Biochemist: The site on this Salmonella enterica beta-glucosidase mixes aromatic rings with acidic side chains and exposed backbone. How does a nanobody cover the greasy parts without leaving polar groups buried and unpaired?

The target sequence is: MKEFNLPKLPDNYRWGAETYFEFDESGGFQAPDGFAIKTVDMEKKVAICVPFQTCINGTWVTFSTK

The starting nanobody is: QVQLVESGGGLVQTGGSLRLSCAASGRTSSIYIIGWFRQAPGKEREFVSSISWRRGVTFYANSVKGRFTISRDNAKNTVYLQMNSLKAEDTAVYYCAAQTEPYSAIKDPEYYDYWGQGTQVTVSS

A model of the two together, with the target as the first chain:
């Protein structure tokens, strides 16, 4: 299992709730757009990701570049 | 549709142990994560532990790490919560719950689609 350090964010941004991913490819895992990888286990082919979020009008939303 | 039935709750002294069971039936192949929440009177439902159905990956709330162990019996479609070193603050109704949509927040009860009826656990001194 490999763990990643998440950067500290300014006040209008946060890392959201931990989200569990399974993958089938043996070559690696790419998080979906708007997520950062927190941990990955290449043996079990699973990852924990967290969404990058910003607050808009009192509601936290996942930021996407698309 | 998935049905979840809990069992194994009861009254136990501080320091004691209980094992909860959650039997899943119906479209059990649709289960992604299954686990346990608990609710004490006047409190919100709180994540305890869960396990991924296919891959066996476990998750625990900090308050139960080292005392509780979640496991799955492949043959019986049943999930167990072994609760050791029980404390008064563990007193609650324990609910089995399942996520059937992938890629949802693990510890948020709003992302769990199916729920059992609950089983009471009472820890007394």
């Amino acid at each position: 299992m490999k763990e990643f350090n998440l950067p500290k964010l300014p006040d209008n941004y946060r890392w959201g709730a931990e989200t569990y991913f399974e993958f089938d490819e043996s070559g690696g895992f790419q998080a979906p757009d708007g997520f950062a990888i927190k941990t990955v286990d290449m043996e079990k082919k699973v990852a924990i990701c967290v969404p990058f979020q910003t607050c808009i009008n009192g509601t936290w939303v996942t930021f996407s570049t698309k | 549709q998935v049905q979840l039935v809990e069992s194994g709750g009861g009254l136990v002294q501080t320091g004691g142990s209980l094992r909860l069971s959650c039997a899943a039936s119906g479209r059990t192949s649709s289960i992604y994560i299954i686990g346990w929440f608990r609710q004490a009177p006047g409190k919100e439902r709180e994540f305890v532990s869960s396990i991924s159905w296919r891959r066996g990956v476990t998750f625990y709330a900090n308050s139960v790490k080292g005392r509780f162990t979640i496991s799955r019996d492949n043959a019986k479609n049943t999930v167990y919560l072994q609760m050791n070193s029980l404390k008064a603050e563990d007193t609650a109704v324990y609910y089995c719950a399942a996520q059937t949509e992938p890629y949802s927040a693990i510890k948020d009860p709003e992302y769990y689609d199916y729920w059992g009826q609950g089983t009471q656990v009472t820890v007394s001194s």

Structural biologist: The structures here are models, so every effect on binding is a prediction drawn from them. Numbering runs sequentially along each chain, not by an antibody scheme. The nanobody's three binding loops, CDR1 to CDR3, meet the target stretch from E18 to D24, much of it strand, and a second stretch from K44 to I48. Each step edits the running best, initially the starting design.

Biochemist: What does Y32F+G56L do?

Structural biologist: Predicted binding is about the same, so neither edit is kept. In CDR1, F32 still lies against target Y20 and E22 but lacks tyrosine's hydrogen bond to the E22 backbone. Position 56 in CDR2 makes no lasting contact either way, and binder I106 loses its packing against E18 and T19.

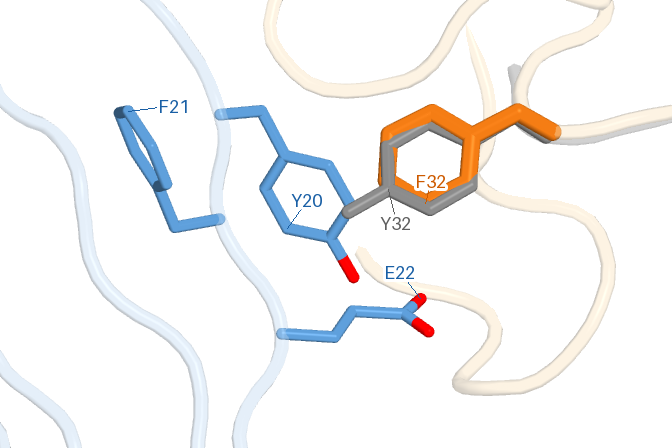
Y32F beside target Y20, F21 and E22, with the old side chain gray, the new one orange and target residues blue. Each close-up shows one of several predicted models, with close polar atoms joined by dashes; the discussion ignores those that don't recur across predictions.

Biochemist: And R55K+Y111G, in CDR2 and CDR3?

Structural biologist: Predicted binding is stronger, and this becomes the running best. Like arginine, K55 hydrogen-bonds to the backbone of target F23, K44 and K45, though it gives up the D24 salt bridge and contact with V46. Position 111 stays clear of the target, while binder Y103 gains contact with target P32. The contacts don't clearly explain the gain or say which edit earns it.

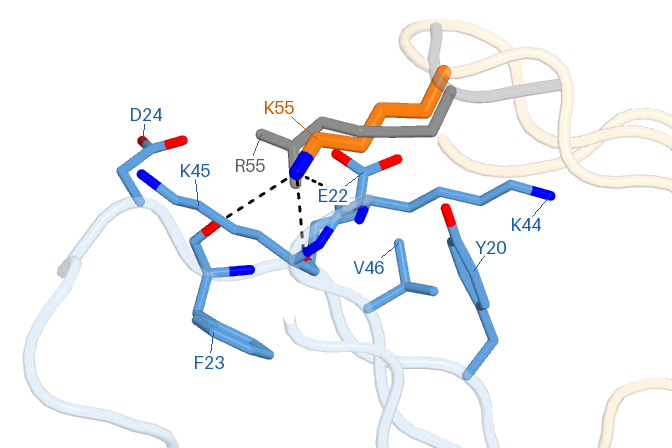
R55K among target E22, F23, D24, K44, K45 and V46.

Biochemist: What about Y32F+I33L, both in CDR1?

Structural biologist: Predicted binding hardly moves, and the running best stands. F32 again drops the backbone hydrogen bond, this time touching target F21 as well. L33 rests on target Y20 as its isomer isoleucine did.

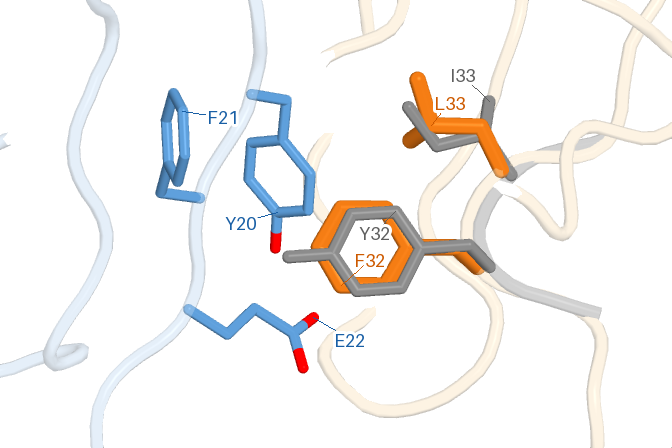
Y32F+I33L near target Y20, F21 and E22.

Biochemist: How does K55R+Y103R fare?

Structural biologist: It makes predicted binding weaker and is set aside. R55 forms salt bridges with target E22 and D24, and binder K107 forms one with E18. In CDR3, however, R103 keeps only target F21 and P32, losing F35. A charge may suit that nonpolar patch poorly, and the extra salt bridges don't rescue the pair.

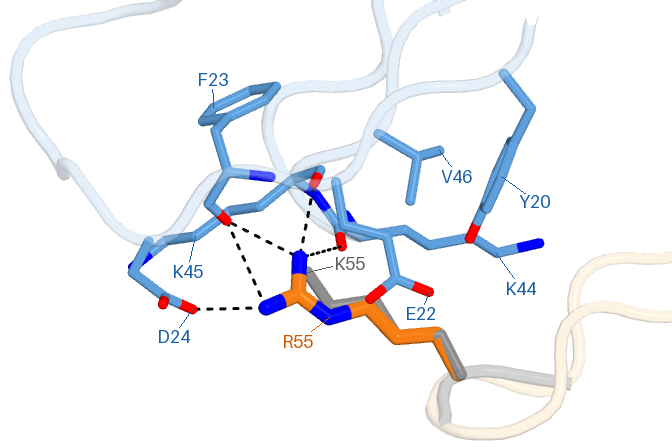
K55R with target E22, F23, D24, K44 and K45.

Biochemist: Suppose we take K55Q+I106N.

Structural biologist: Predicted binding is much weaker, with no reliable placement of the nanobody. Glutamine removes the charge that lysine held against the target backbone. Asparagine puts a polar amide where I106, in CDR3, covered target E18, T19 and Y20. Either could be costly, and neither is kept.

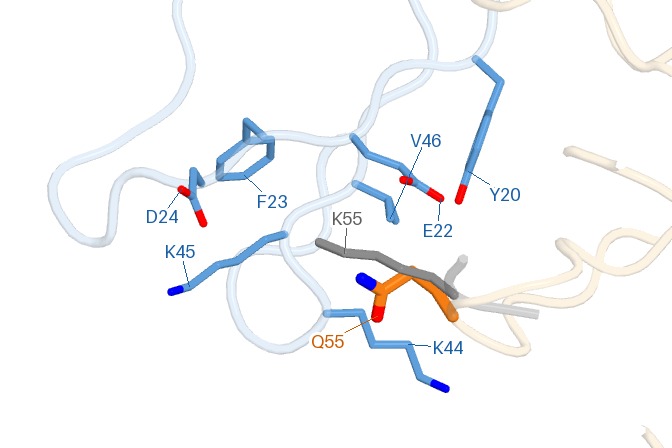
K55Q near target E22, F23, K44 and K45.

Biochemist: And Y32F+I33L+V57T?

Structural biologist: Predicted binding is stronger, and all three enter the running best. The first two made no difference on their own, which points to V57T in CDR2. Valine touched target Y20 and V46. The similarly shaped threonine loses V46 but adds a hydrogen bond to Y20, while binder S52 switches its hydrogen bond from Y20 to E22. Both target side chains thus have a hydroxyl partner, a plausible source of the gain.

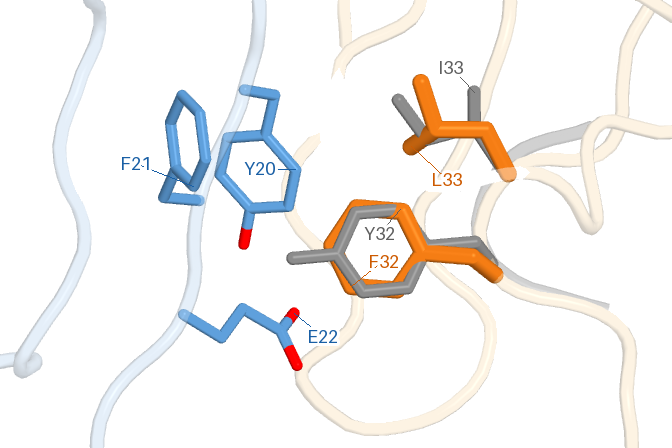
Y32F+I33L against target Y20, F21 and E22.

Biochemist: Where does F32G+T57N lead?

Structural biologist: To much weaker predicted binding, so it is dropped. Glycine has no ring to lay on target Y20 and E22, and N57 leaves Y20 to hydrogen-bond with E22 and the K44 backbone. Binder Y103 moves from P32 and F35 toward Y20 and E22. Losing two of Y20's partners probably outweighs the new bonds.

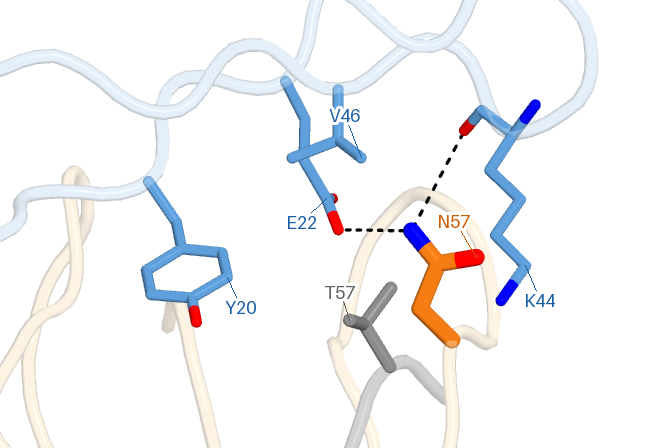
T57N among target Y20, E22, K44 and V46.

Biochemist: What happens with S52Y+K55R, both in CDR2?

Structural biologist: Predicted binding is far weaker, and the model finds no convincing complex. Little S52 sat against target Y20 and bonded to E22, where a tyrosine may not fit. Arginine at 55 has reached the target backbone in other designs, so I suspect S52Y more. We keep neither.

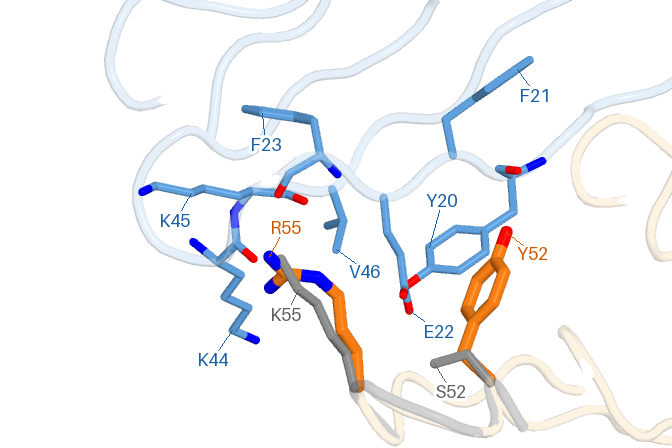
S52Y+K55R laid onto the earlier design's pose, near target Y20, E22, F23, K44 and K45.

Biochemist: Within CDR3, what of Y103I+I106T?

Structural biologist: Weaker predicted binding, so the running best holds. I103 retains target F21, P32 and F35. T106 keeps the backbone-to-backbone hydrogen bond with E18 and adds a bond to the Y20 backbone, but stops packing against E18 and T19. That lost nonpolar cover may be the cost.

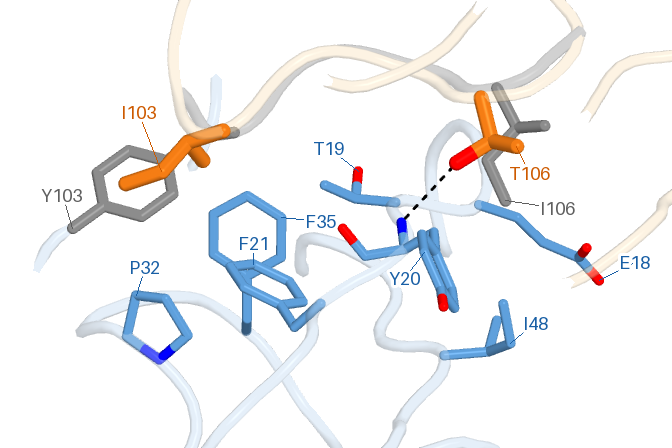
Y103I+I106T with target E18, T19, Y20, F21, P32 and F35.

Biochemist: How about F32R+Y103F?

Structural biologist: Predicted binding comes out weaker, and the pair is discarded. F103 touches the same target residues as tyrosine. R32 trades ring packing on target Y20 and E22 for a hydrogen bond to the Y20 backbone. Binder S52 and K55 gain hydrogen bonds too, yet these seem not to replace the ring.

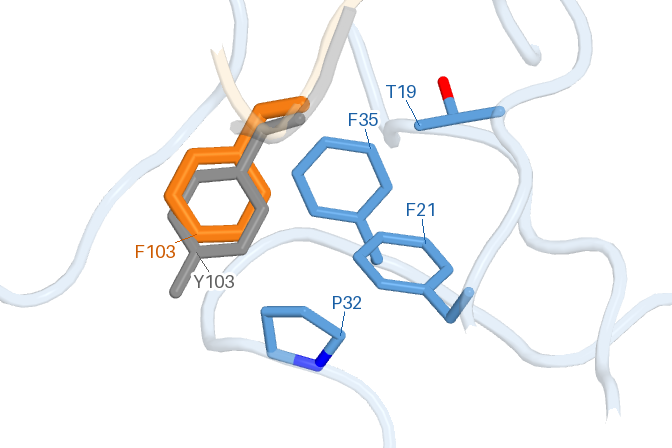
Y103F beside target F21, P32 and F35.

Biochemist: And R54K+Y103A?

Structural biologist: Predicted binding is essentially unchanged, and we stay with the running best. In CDR2, R54 had a salt bridge to target D24, whereas K54 only grazes E22 and D24. A103 loses P32 but still reaches F21 and F35. Apparently neither that bridge nor a large ring at 103 is essential.

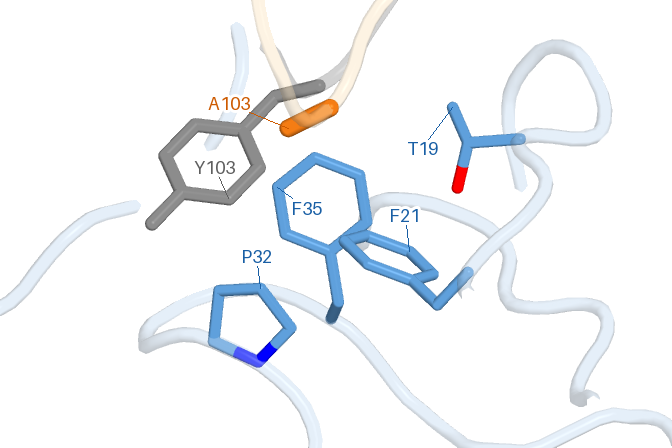
Y103A near target F21, P32 and F35.

Biochemist: What do you get from L33K+R54E?

Structural biologist: Much weaker predicted binding, without a trustworthy pose, so both are rejected. K33 brings a charge to where leucine met the ring of target Y20, and E54 puts an acid near the acidic E22 and D24. Burial of charge and repulsion are both plausible causes.

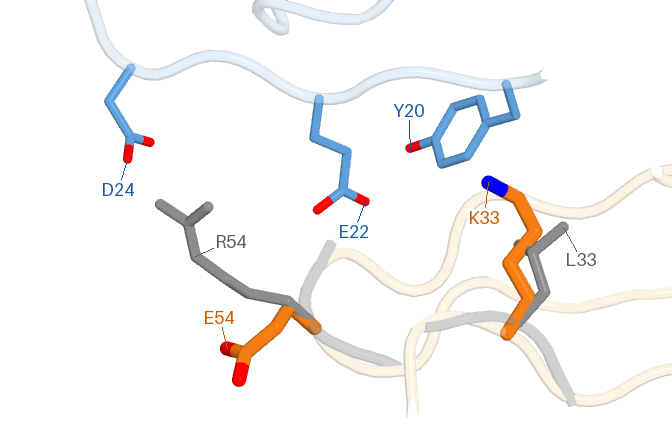
L33K+R54E overlaid on the earlier design's pose, by target Y20, E22 and D24.

Biochemist: Take L33T+F59Y+S104E, one edit in each loop.

Structural biologist: Predicted binding is far weaker, the placement is uncertain, and none carries forward. Threonine offers target Y20 less nonpolar surface than leucine. F59Y adds a hydroxyl to the CDR2 ring that lay on Y20 and I48. S104 only brushed E18 and T19, but a glutamate there could repel E18.

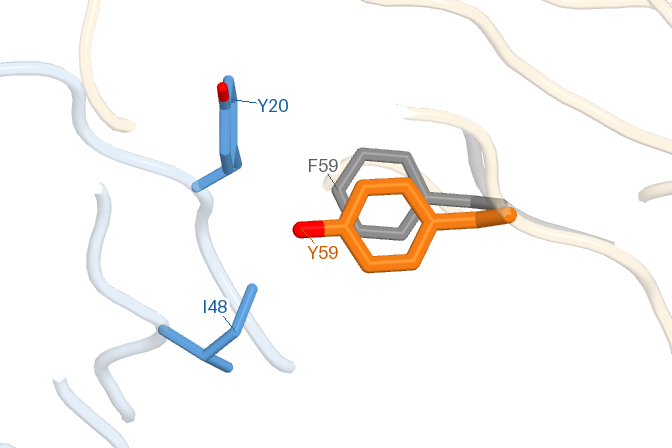
F59Y placed on the earlier design's pose, beside target Y20 and I48.

Biochemist: And F59Y+Y103K?

Structural biologist: Again predicted binding is much weaker, with no dependable pose and nothing kept. Lysine brings a charge to the patch of target F21, P32 and F35. F59Y is common to this step and the previous one, so its hydroxyl may be unwelcome by Y20 and I48, though it never appears alone.

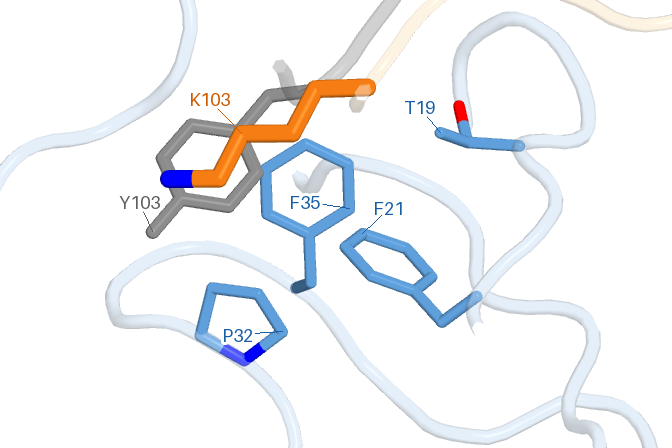
Y103K at target F21, P32 and F35.

Biochemist: What is the effect of T57I+Y103V+A105W?

Structural biologist: Predicted binding is much weaker, leaving the running best in place. I57 regains target V46 but loses the hydrogen bond to Y20, which binder S52 and S104 now bond with. V103 reaches only F21, and W105 in CDR3, despite its bulk, merely skims A17, E18 and T19 as alanine did. The missing threonine hydroxyl may contribute, but the contacts don't account for so large a drop.

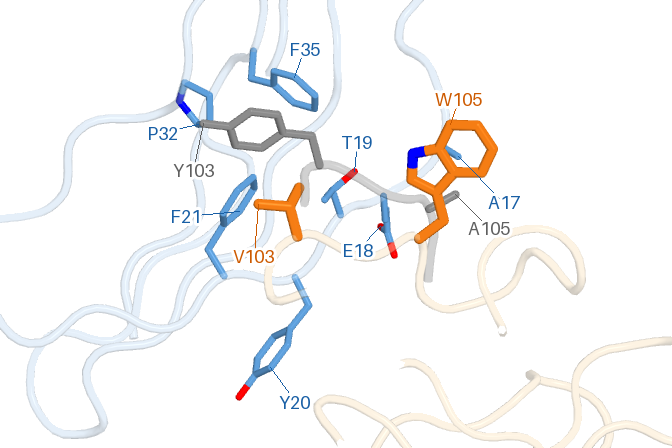
Y103V+A105W with target A17, E18, T19, F21, P32 and F35.

Biochemist: How does F32Y+Y103P turn out?

Structural biologist: Predicted binding is stronger, making this the running best. The restored Y32 lies on target Y20 and hydrogen-bonds to the backbone of both Y20 and E22, while binder S52 regains its bond to Y20. P103 touches only F21. Proline might steady the loop, but Y32's bonds could matter as well, and the two edits can't be separated.

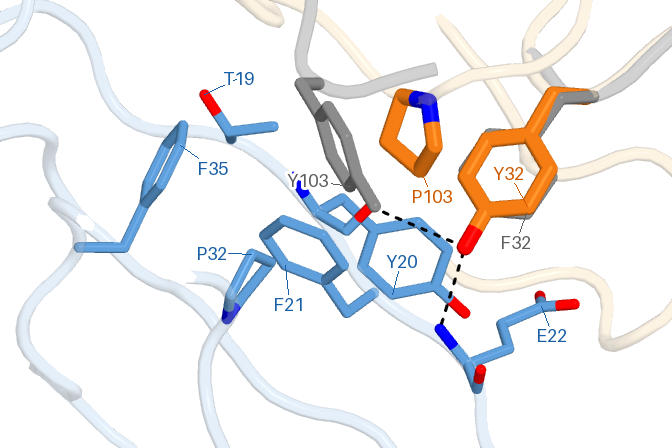
F32Y+Y103P among target Y20, F21, E22, P32 and F35.

Biochemist: What about Y32R+L33Y?

Structural biologist: Far weaker predicted binding, and no pose to rely on, so it goes no further. Arginine removes the ring that lay on target Y20, echoing the earlier F32R step. Tyrosine at 33 may crowd the space leucine filled beside that same residue.

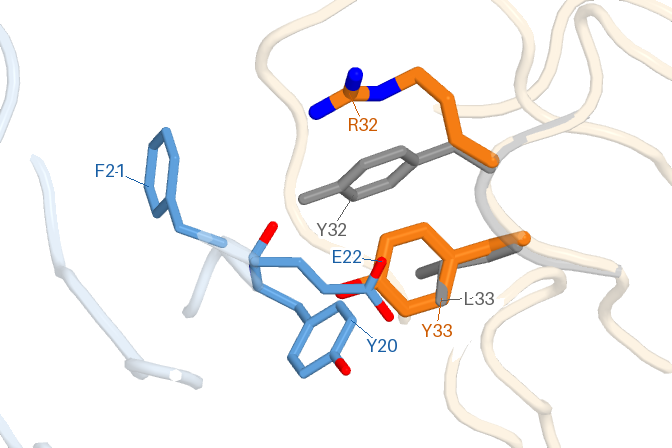
Y32R+L33Y superimposed on the earlier design's pose, near target Y20, F21 and E22.

Biochemist: And S52F+I106Y?

Structural biologist: Predicted binding is much weaker, the nanobody shifts, and neither edit stays. F52 touches target Y20 but cannot make serine's hydrogen bonds to Y20 and E22. Y106 still bonds to E18, but loses the backbone pairing and T19. Binder Y32 loses its backbone bonds and L33 leaves Y20, suggesting that the added bulk displaces CDR1.

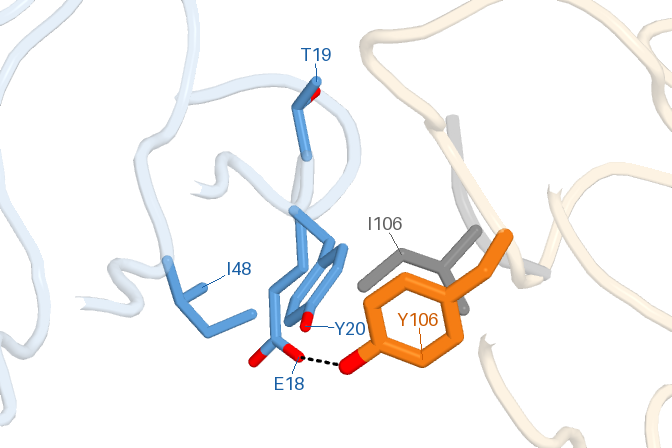
I106Y beside target E18, T19, Y20 and I48.

Biochemist: Which design is best overall?

Structural biologist: The one carrying I33L+R55K+V57T+Y103P+Y111G, with position 32 back to tyrosine. Its predicted binding is much stronger than the starting design's, though the modelled interface is only moderately certain.

Its sequence is: QVQLVESGGGLVQTGGSLRLSCAASGRTSSIYLIGWFRQAPGKEREFVSSISWRKGTTFYANSVKGRFTISRDNAKNTVYLQMNSLKAEDTAVYYCAAQTEPPSAIKDPEGYDYWGQGTQVTVSS

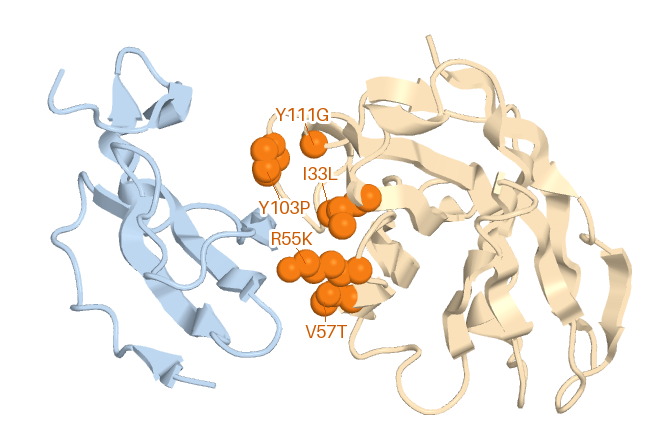
The whole final complex, with the target pale blue, the binder pale orange and side chains that differ from the start as orange spheres.

Biochemist: So what does this target want from a binder?

Structural biologist: The predictions favor surrounding target Y20 with side chains of the right size. On the binder, that means an aromatic ring at 32, leucine or isoleucine at 33, phenylalanine at 59 and isoleucine at 106, whose backbone also pairs with target E18. Small hydroxyl-bearing residues complete the cluster, with S52 bonding to target Y20 and E22, and T57 to Y20.

Next to it, they favor lysine at binder 55, reaching the backbone of target F23, K44 and K45, and a positive residue at 54, facing E22 and D24. Binder 103 meets target F21 and needs no large ring, with proline there in the best design.

They disfavor bulk at binder 52, charge at 32, 33 or 103, an acid at 54, polar replacements at 106 and possibly a hydroxyl at 59. Those warnings come from combined edits, so each is an inference. Across the steps, extra salt bridges or hydrogen bonds do not ensure stronger predicted binding, especially when the packing around target Y20 is given up.